# Antibody Fv variants against spermidine N(1)-acetyltransferase

The target, a bacterial spermidine N(1)-acetyltransferase: MEIDLVHRRAEFQIIVAPDQQGKGIATRATRLALDYGFKVLNLHKIFLHVDKENAKAIHVYTKLGFQPEGELVDEFFANGQYRSVLRMYMLQKSYLNKA

The starting antibody Fv: VH: EVQLVESGGGLVQPGGSLRLSCAASGFTISNYLMNWVRQAPGKGLEWVGEIIQKSNGSTTHYAESVKGRFTISRDDSKNSLYLQMNSLKTEDTAVYYCARQKQVFMSDPDDGDDSEPWGQGTTVTVSS VL: DIVMTQTPLSLSVTPGQPASISCKSSQSGFGGLLDFFLNWVLQKPGQSPQRLIYEVSNRDSGVPDRFSGSGSGTDFTLKISRVEAEDVGVYYCMQAVDGYTFGQGTKLEIK

Here is the predicted structure of the unmutated complex.
């Protein structure tokens, strides 16, 4: 997680180990990161980046509560072509009001 | 109280069309992901499709069995969800339910309501 | 596509005895996040479906504490510590990651 305490925001990053099936590690890491960022660090905003063409990831993040806020055009080069990135965010107020 | 009421079911011949309605009360339908689910007689539950909440663009997704024939829409002024069914087949015979889905981490836009209710269903029979 | 597989498909239980239903998914969802979206749904005879358990183990309001959910990743279990007559119906596990996918259902009957 890349943190900016002046503006109270951070980037959410999960590195998923390929062999962690059946253990729910990604779920626990996500919950811990959001709880820590919003509740302990008092962050206002947590955001993430996802390949614009990764429809499944975008769909999952949408159902978790992330909303789109912008596109980073031709942000990285992979597999012989430039790829754009969607930035998605969640605000503290929305997270903490979930009782 | 949060309620979903389906209507518009009936008897229709193969190749025909029918539009189902789902009236929502007690919450603002555009704030939620909404699903259609069906159940053929004596069978299990089968997902039909979804419409994403307005804040994330109101996009729709469909099961392969209905893609190209069914269309989901929402009318925010009537607080209602619709399922337009075209080119109906006998295998589309089922009870059709609408169901509300909430985002995992977002606060309830209607304050304190975490439920994911289902309607009571409306019956569609496709038969010659 | 995620496939949800329930066992057993039918269960006949003496009142007061425990019951256990297994649900296995063909994959752990995107990045192993299925646990956020794993629900159990009950359809009582003549009624519409209703959610019992969400996010693997959380009981919905009004659900008796004799119902419990457990598991993670791809393997999930619903347990009823003491079955009562009102528990009859069909139990479905479901994933809500990418649309809804239901298991085949487990019909619970009283012996």
């Amino acid at each position: 997680m890349e943190i900016d305490l002046v503006h109270r925001r951070a980037e959410f990053q999960i590195i998923v180990a390929p062999d962690q099936q059946g253990k729910g590690i990604a779920t626990r890491a996500t919950r811990l990161a959001l709880d820590y960022g919003f509740k302990v660090l008092n962050l206002h905003k947590i955001f993430l980046h996802v390949d614009k063409e990764n429809a499944k990831a975008i769909h999952v993040y949408t159902k978790l509560g992330f909303q789109p806020e912008g596109e980073l055009v031709d942000e990285f080069f992979a597999n012989g072509q430039y790829r754009s990135v969607l930035r998605m965010y969640m605000l503290q107020k929305s997270y903490l009001n979930k009782a | 109280e949060v309620q979903l009421v389906e209507s518009g079911g009936g008897l229709v011949q193969p190749g025909g069309s029918l539009r189902l309605s789902c009236a929502a009360s007690g919450f603002t339908i555009s704030n939620y992901l909404m699903n259609w689910v069906r159940q053929a007689p004596g069978k299990g539950l089968e997902w039909v499709g979804e419409i994403i909440q307005k804040s994330n663009g109101s996009t729709t997704h469909y099961a392969e069995s209905v893609k190209g024939r069914f269309t989901i829409s929402r009318d925010d002024s009537k607080n209602s969800l619709y399922l337009q069914m075209n080119s109906l087949k006998t295998e589309d015979t089922a009870v059709y339910y609408c169901a509300r889905q909430k985002q995992v981490f977002m606060s309830d836009p209607d304050d304190g309501d975490d439920s994911e209710p289902w309607g009571q269903g409306t019956t569609v029979t496709v038969s010659s | 596509d995620i496939v949800m597989t329930q066992t057993p498909l039918s269960l006949s239980v003496t009142p007061g005895q425990p019951a256990s239903i297994s649900c296995k998914s063909s994959q752990s969802g995107f990045g192993g996040l299925l646990d956020f979206f794993l629900n159990w749904v009950l359809q009582k005879p003549g009624q519409s479906p209703q959610r019992l358990i969400y996010e693997v183990s959380n009981r919905d309001s009004g659900v008796p504490d004799r119902f419990s959910g457990s598991g993670s990743g791809t393997d999930f279990t619903l347990k009823i510590s003491r079955v009562e007559a009102e528990d009859v119906g069909v139990y479905y596990c479901m994933q809500a990651v990418d649309g809804y996918t239901f298991g085949q259902g487990t019909k619970l009957e009283i012996k």

Binder residues are marked HC (heavy chain) or LC (light chain), and unmarked residues belong to the target. Numbering runs sequentially along each chain. All structures and binding effects were computed, not measured.

The site centred on the target helix carrying His59, Val60, Lys63 and Leu64. CDR-H3 made backbone hydrogen bonds to the end of this helix and set HC Phe105 among Leu34, Leu64, Met90 and Tyr95. HC Glu50 formed a salt bridge with Lys63, while the phenylalanines of CDR-L1 covered a surface stretching from Val60 to Thr27 on a neighbouring helix.

## Design 1

Valine in place of HC Ser55, with arginine in place of LC Leu33, gave a poorer predicted binder than the start. The valine rested against Gln67, but the arginine traded a nonpolar contact with Ala26 for a position near Arg28. Repulsion between like charges was a plausible cause, although neither mutation was tested alone.

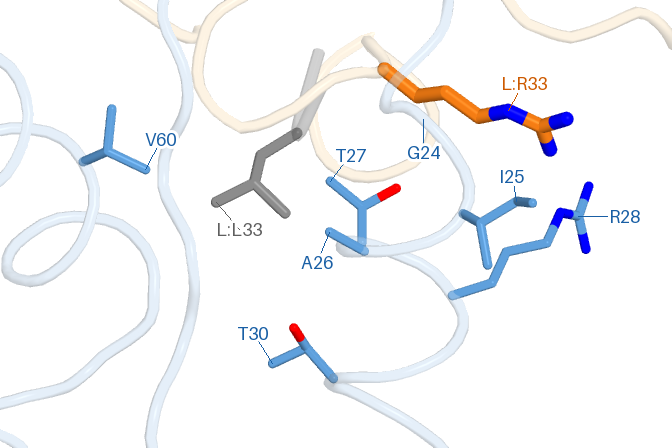
Arginine (orange) in place of LC Leu33 (gray), with target residues including Ala26, Thr27 and Arg28 in blue. Here and below, any dashes link polar atoms that lie close in one sampled model; only those that persist from model to model count as bonds in the text.

## Design 2

Leucine in place of LC Phe36 left predicted binding about the same. The ring had spanned Thr27, Thr30, Arg31 and Leu64, whereas leucine reached only Thr27. Either that wider coverage mattered little, or a new contact between HC Met106 and Met90 compensated.

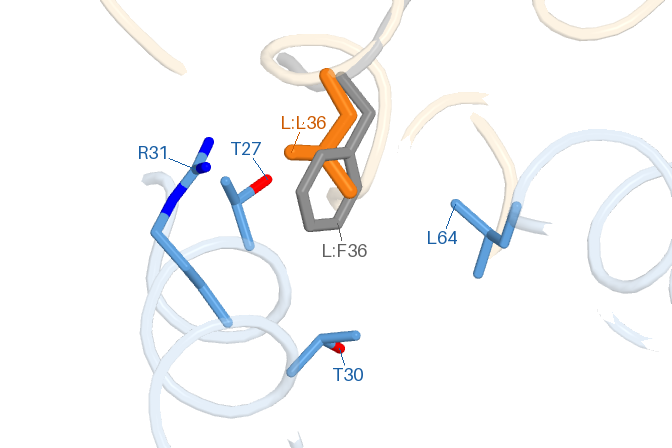
Leucine in place of LC Phe36, near Thr27, Thr30, Arg31 and Leu64.

## Design 3

With valine in place of LC Phe30 and arginine in place of LC Gly99, the Fv was a comparable predicted binder. Valine touched Lys56 and Ala57 as well as Val60, while arginine only grazed Lys63. Backbone hydrogen bonds to Lys63 and Lys98 disappeared elsewhere, perhaps offsetting the added packing. The start remained the parent sequence.

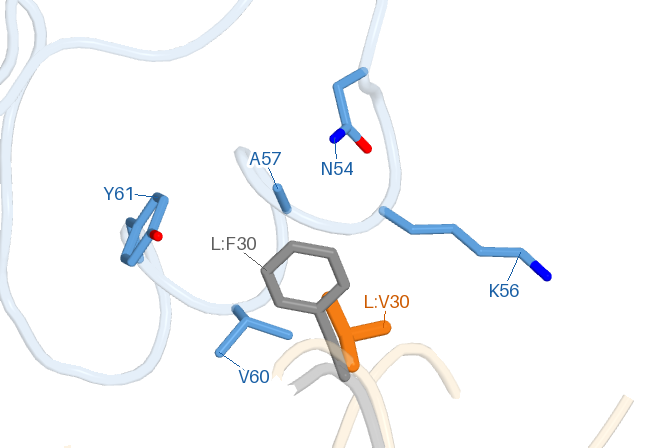
Valine in place of LC Phe30, with Lys56, Ala57, Val60 and Tyr61.

## Design 4

Valine in place of HC Met106 made a better predicted binder. This CDR-H3 position kept its contacts with Gly65 and Ser94 and added Met90. Nearby, HC Gln103 gained a backbone hydrogen bond to Lys98, and HC Ser107 bonded to the backbone of Asn97 and Lys98. A short, β-branched side chain may have seated the loop more snugly than flexible methionine. This design became the parent sequence.

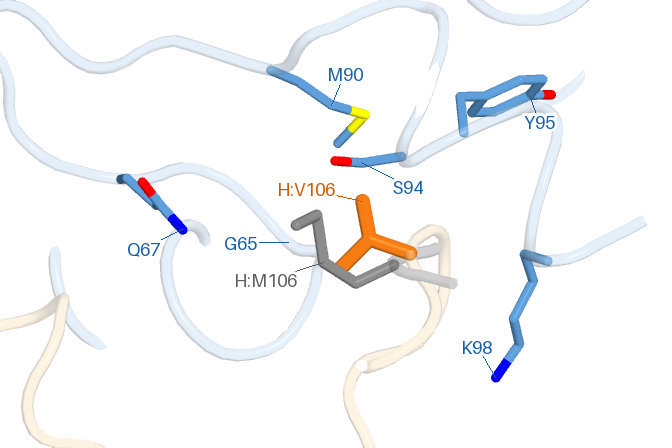
Valine in place of HC Met106, among Gly65, Met90, Ser94 and Lys98.

## Design 5

Alanine in place of HC Gln103 made no appreciable difference to the prediction. Glutamine had hydrogen-bonded to Thr62 and Lys98 and lain against Lys63 and Gly65, all of which alanine merely brushed. Polar contacts must compete with water, so these may have brought little net benefit. Glutamine was retained.

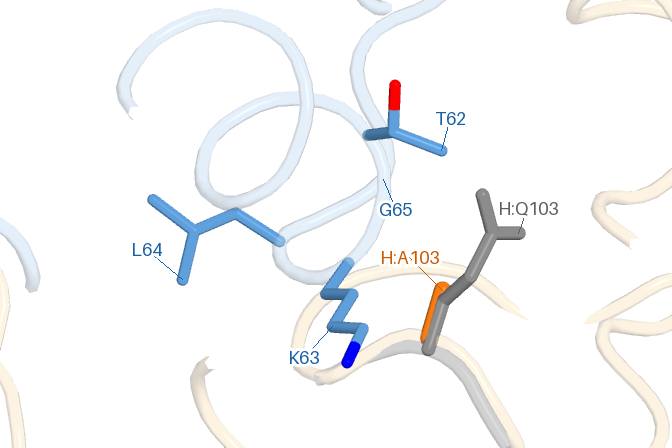
Alanine in place of HC Gln103, beside the stretch from Thr62 to Gly65.

## Design 6

Leucine in place of LC Gly31 and methionine in place of LC Val97 together produced a better predicted binder, and both were carried forward. Leucine reached Ile14, where glycine had offered no side chain. Methionine preserved the backbone hydrogen bond to Lys63 and added packing against Val60. LC Phe30 also gained contact with Tyr61, though LC Gly32 lost its bond to Thr27. Broader hydrophobic coverage probably helped, but the credit could not be assigned to either mutation.

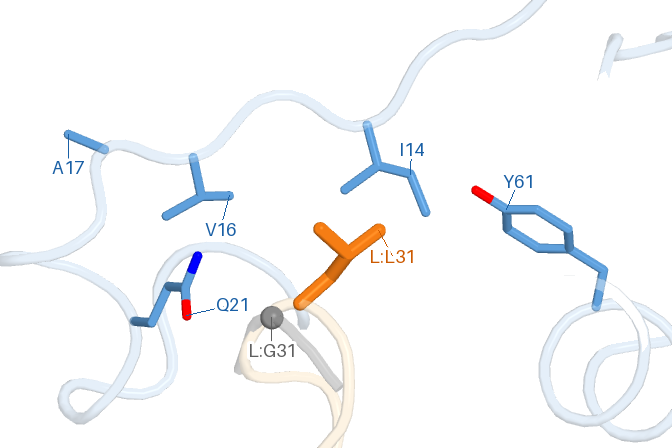
Leucine in place of LC Gly31, near Ile14, Val16, Gln21 and Tyr61.

## Design 7

The design with serine in place of LC Ala96 was level with the parent sequence as a predicted binder and was not kept. A marginal contact with Lys63 became a hydrogen bond, but this came from the binder's backbone and made no direct use of the new hydroxyl.

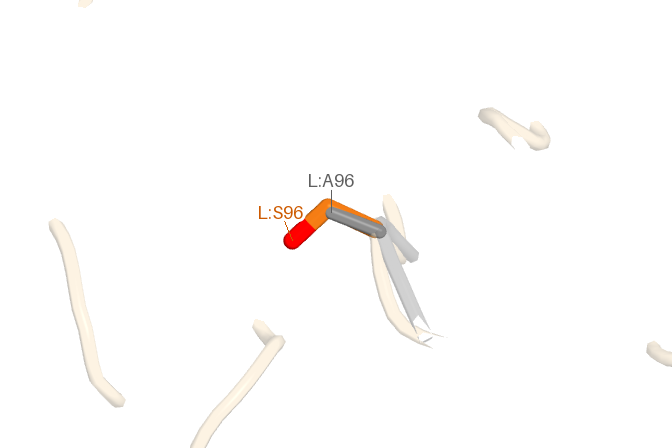
Serine in place of LC Ala96, with no target residue near enough to show.

## Design 8

Threonine in place of HC Phe105, combined with leucine in place of LC Phe30, yielded a far poorer predicted binder. Threonine kept the backbone pairing with Leu64 and even added a hydrogen bond there, but it lost the ring's contacts with Thr30, Arg31 and Met90. The leucine exchanged Tyr61 for Lys56. An underfilled hydrophobic pocket around HC position 105 seemed the likelier cause, since design 3 had tolerated losing the LC Phe30 ring, but the pairing left this unproven.

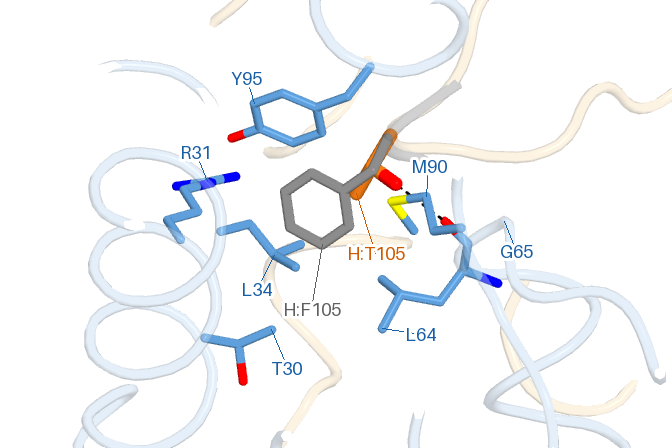
Threonine in place of HC Phe105, surrounded by Thr30, Arg31, Leu34, Leu64, Met90 and Tyr95.

## Design 9

Isoleucine in place of HC Leu33 was neutral for predicted binding. Both isomers leaned against Lys63, whose long aliphatic stem apparently accepted either branching pattern. The parent sequence kept leucine.

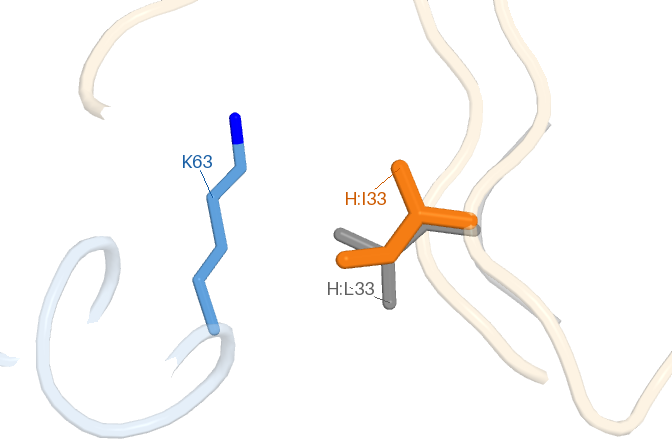
Isoleucine in place of HC Leu33, next to Lys63.

## Design 10

Proline in place of HC Gln53 gave neither a better nor a poorer predicted binder. Each residue only skimmed Thr62, and although neighbouring HC Ile52 now packed there, this brought no evident advantage. CDR-H2 seemed to tolerate the stiffer backbone, but the mutation was not adopted.

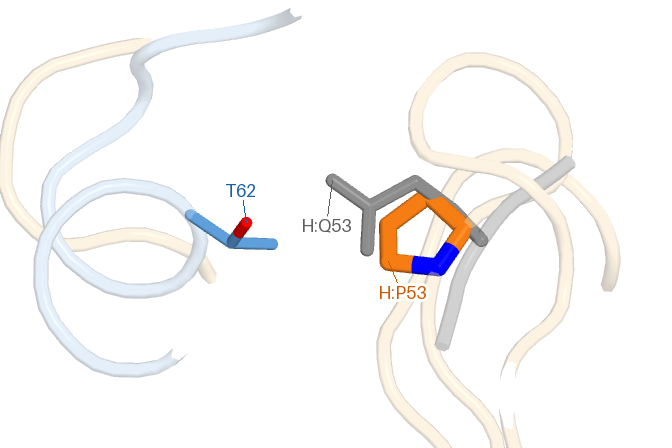
Proline in place of HC Gln53, close to Thr62.

## Design 11

With serine in place of HC Val106, the Fv became a poorer predicted binder. Valine's packing against Gly65, Met90 and Ser94 faded or vanished, and HC Ser107 lost its hydrogen bond to the Lys98 backbone. Serine was probably too small and polar for this patch, suggesting that valine's advantage over methionine involved more than being shorter.

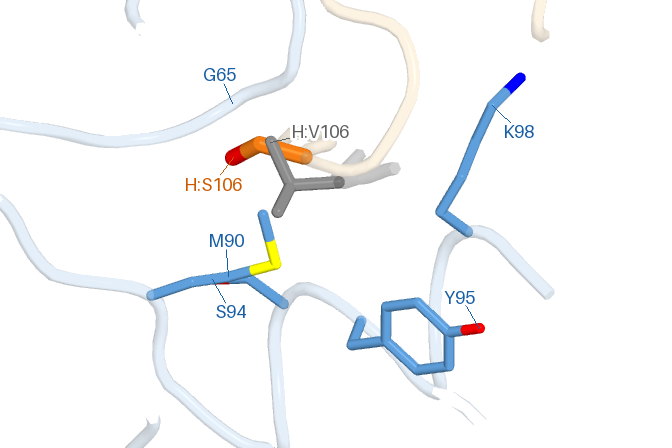
Serine in place of HC Val106, with Gly65, Met90, Ser94 and Tyr95.

## Design 12

Tyrosine in place of both HC Ile52 and LC Met97 resulted in a poorer predicted binder. HC Tyr52 made firmer contact with His59 and Thr62, but the hydrogen bonds from HC Glu50 to His59 and from HC Asn56 to Phe66 were lost. LC Tyr97 still touched Val60 but gave up the backbone bond to Lys63, and LC Leu31 left Ile14. One or both rings may have crowded the central helix.

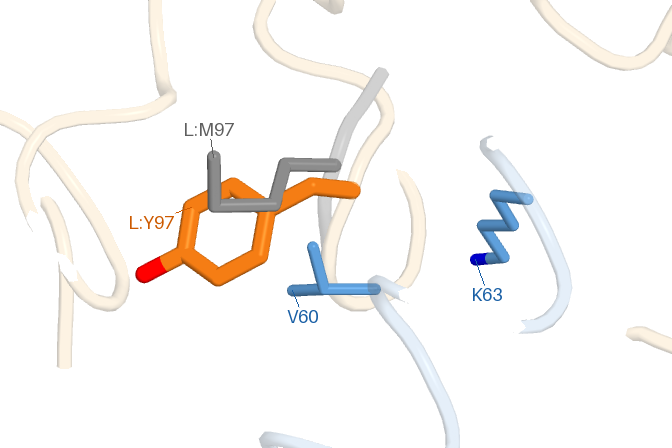
Tyrosine in place of LC Met97, beside Val60 and Lys63.

## Design 13

Asparagine in place of HC Tyr32 led to a better predicted binder, which became the parent sequence. Neither residue made steady contact with the target, so the contacts did not explain the gain. An indirect effect on loop conformation was possible.

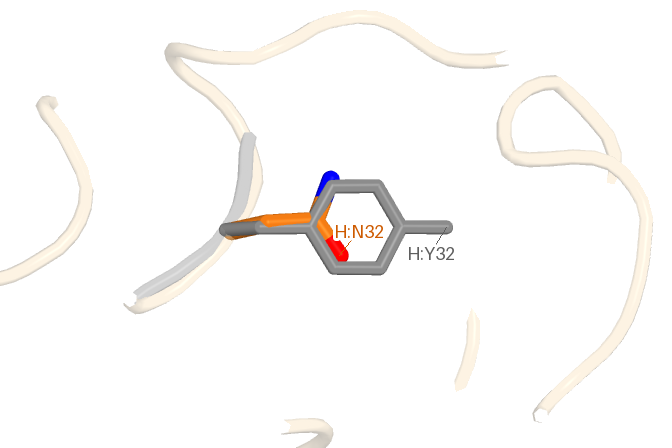
Asparagine in place of HC Tyr32, with no target residue close enough to appear.

## Design 14

Valine in place of HC Gln103 and glutamate in place of HC Val106 made the Fv a poorer predicted binder. HC Val103 stayed against Lys63 and Gly65 but lacked the hydrogen bonds to Thr62 and Lys98. Glutamate lost the packing against Gly65, Met90 and Ser94, and formed no salt bridge with nearby Lys98. Given designs 5 and 11, putting a charge at HC position 106 was the more probable cause.

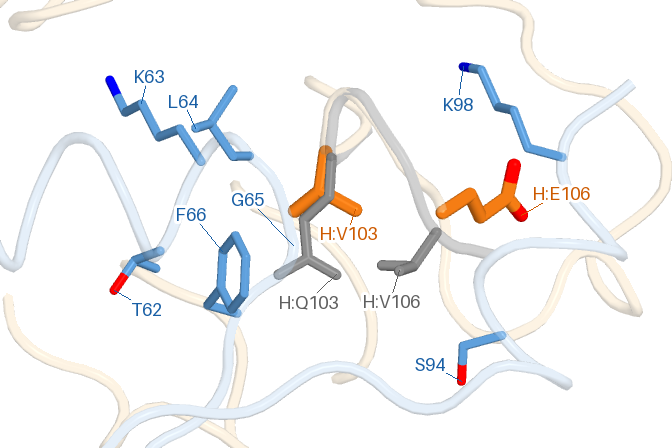
Valine in place of HC Gln103 and glutamate in place of HC Val106, near Thr62, Lys63, Gly65, Ser94 and Lys98.

## Design 15

Alanine in place of HC Asp114, alongside phenylalanine in place of LC Met97, gave a poorer predicted binder. Alanine abolished a salt bridge and packing with Lys98. Phenylalanine retained methionine's contacts with Val60 and Lys63, but LC Phe37 no longer reached Val60. The missing charge pair, the bulkier ring or both could have been responsible.

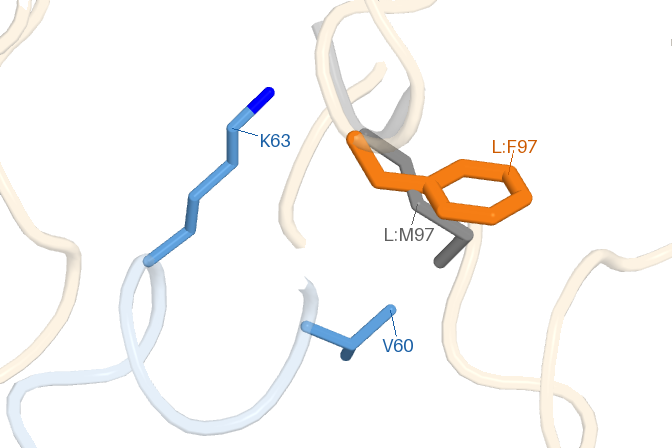
Phenylalanine in place of LC Met97, with Val60 and Lys63.

## Design 16

Valine in place of HC Asn56 and tyrosine in place of HC Ser107 left predicted binding essentially unchanged, and neither was kept. Valine still touched Thr62 but lost the hydrogen bonds to Thr62 and Phe66. Tyrosine preserved the backbone bonds to Ser94 and Asn97 and lay against Asn97 and Lys98, packing that may have made up for the lost side-chain hydrogen bonds.

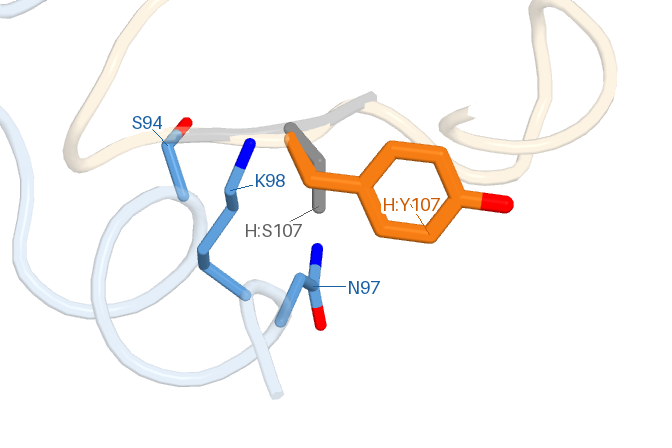
Tyrosine in place of HC Ser107, alongside Ser94, Asn97 and Lys98.

## The final design

Design 13 was the best overall, and a far better predicted binder than the start. It carried asparagine in place of HC Tyr32, valine in place of HC Met106, leucine in place of LC Gly31 and methionine in place of LC Val97. Its interface was modelled with confidence.

Its sequence: VH: EVQLVESGGGLVQPGGSLRLSCAASGFTISNNLMNWVRQAPGKGLEWVGEIIQKSNGSTTHYAESVKGRFTISRDDSKNSLYLQMNSLKTEDTAVYYCARQKQVFVSDPDDGDDSEPWGQGTTVTVSS VL: DIVMTQTPLSLSVTPGQPASISCKSSQSGFLGLLDFFLNWVLQKPGQSPQRLIYEVSNRDSGVPDRFSGSGSGTDFTLKISRVEAEDVGVYYCMQAMDGYTFGQGTKLEIK

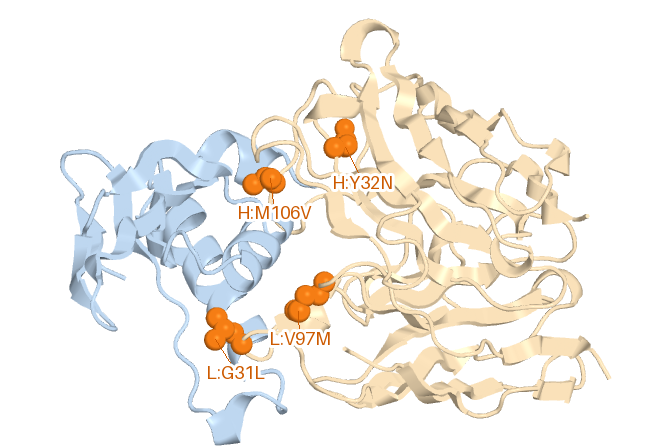
The whole final complex, with the target in pale blue, the binder in pale orange and side chains that differ from the start as orange spheres.

## What this target wanted from a binder

The predictions favored a CDR-H3 whose backbone paired with Lys63, Leu64 and Ser94, with a compact nonpolar side chain at HC position 106 and, probably, a large hydrophobic ring at HC position 105. On the light chain, they favored leucine at LC position 31 together with methionine at LC position 97, covering Ile14 and Val60. Acidic partners met the target's basic residues: HC Glu50 at Lys63, LC Glu55 at Arg31 and HC Asp114 at Lys98, although none was tested alone. Asparagine was preferred to tyrosine at HC position 32 for no visible reason.

Single substitutions at HC positions 33, 53 and 103 and LC positions 36 and 96 were tolerated, so gaining or losing a contact did not always matter. The most direct evidence on what to avoid concerned a small polar residue at HC position 106. Paired mutations also argued, less certainly, against glutamate there, threonine at HC position 105, a positive charge near Arg28, aromatic bulk at HC position 52 or LC position 97, and removal of the acid facing Lys98.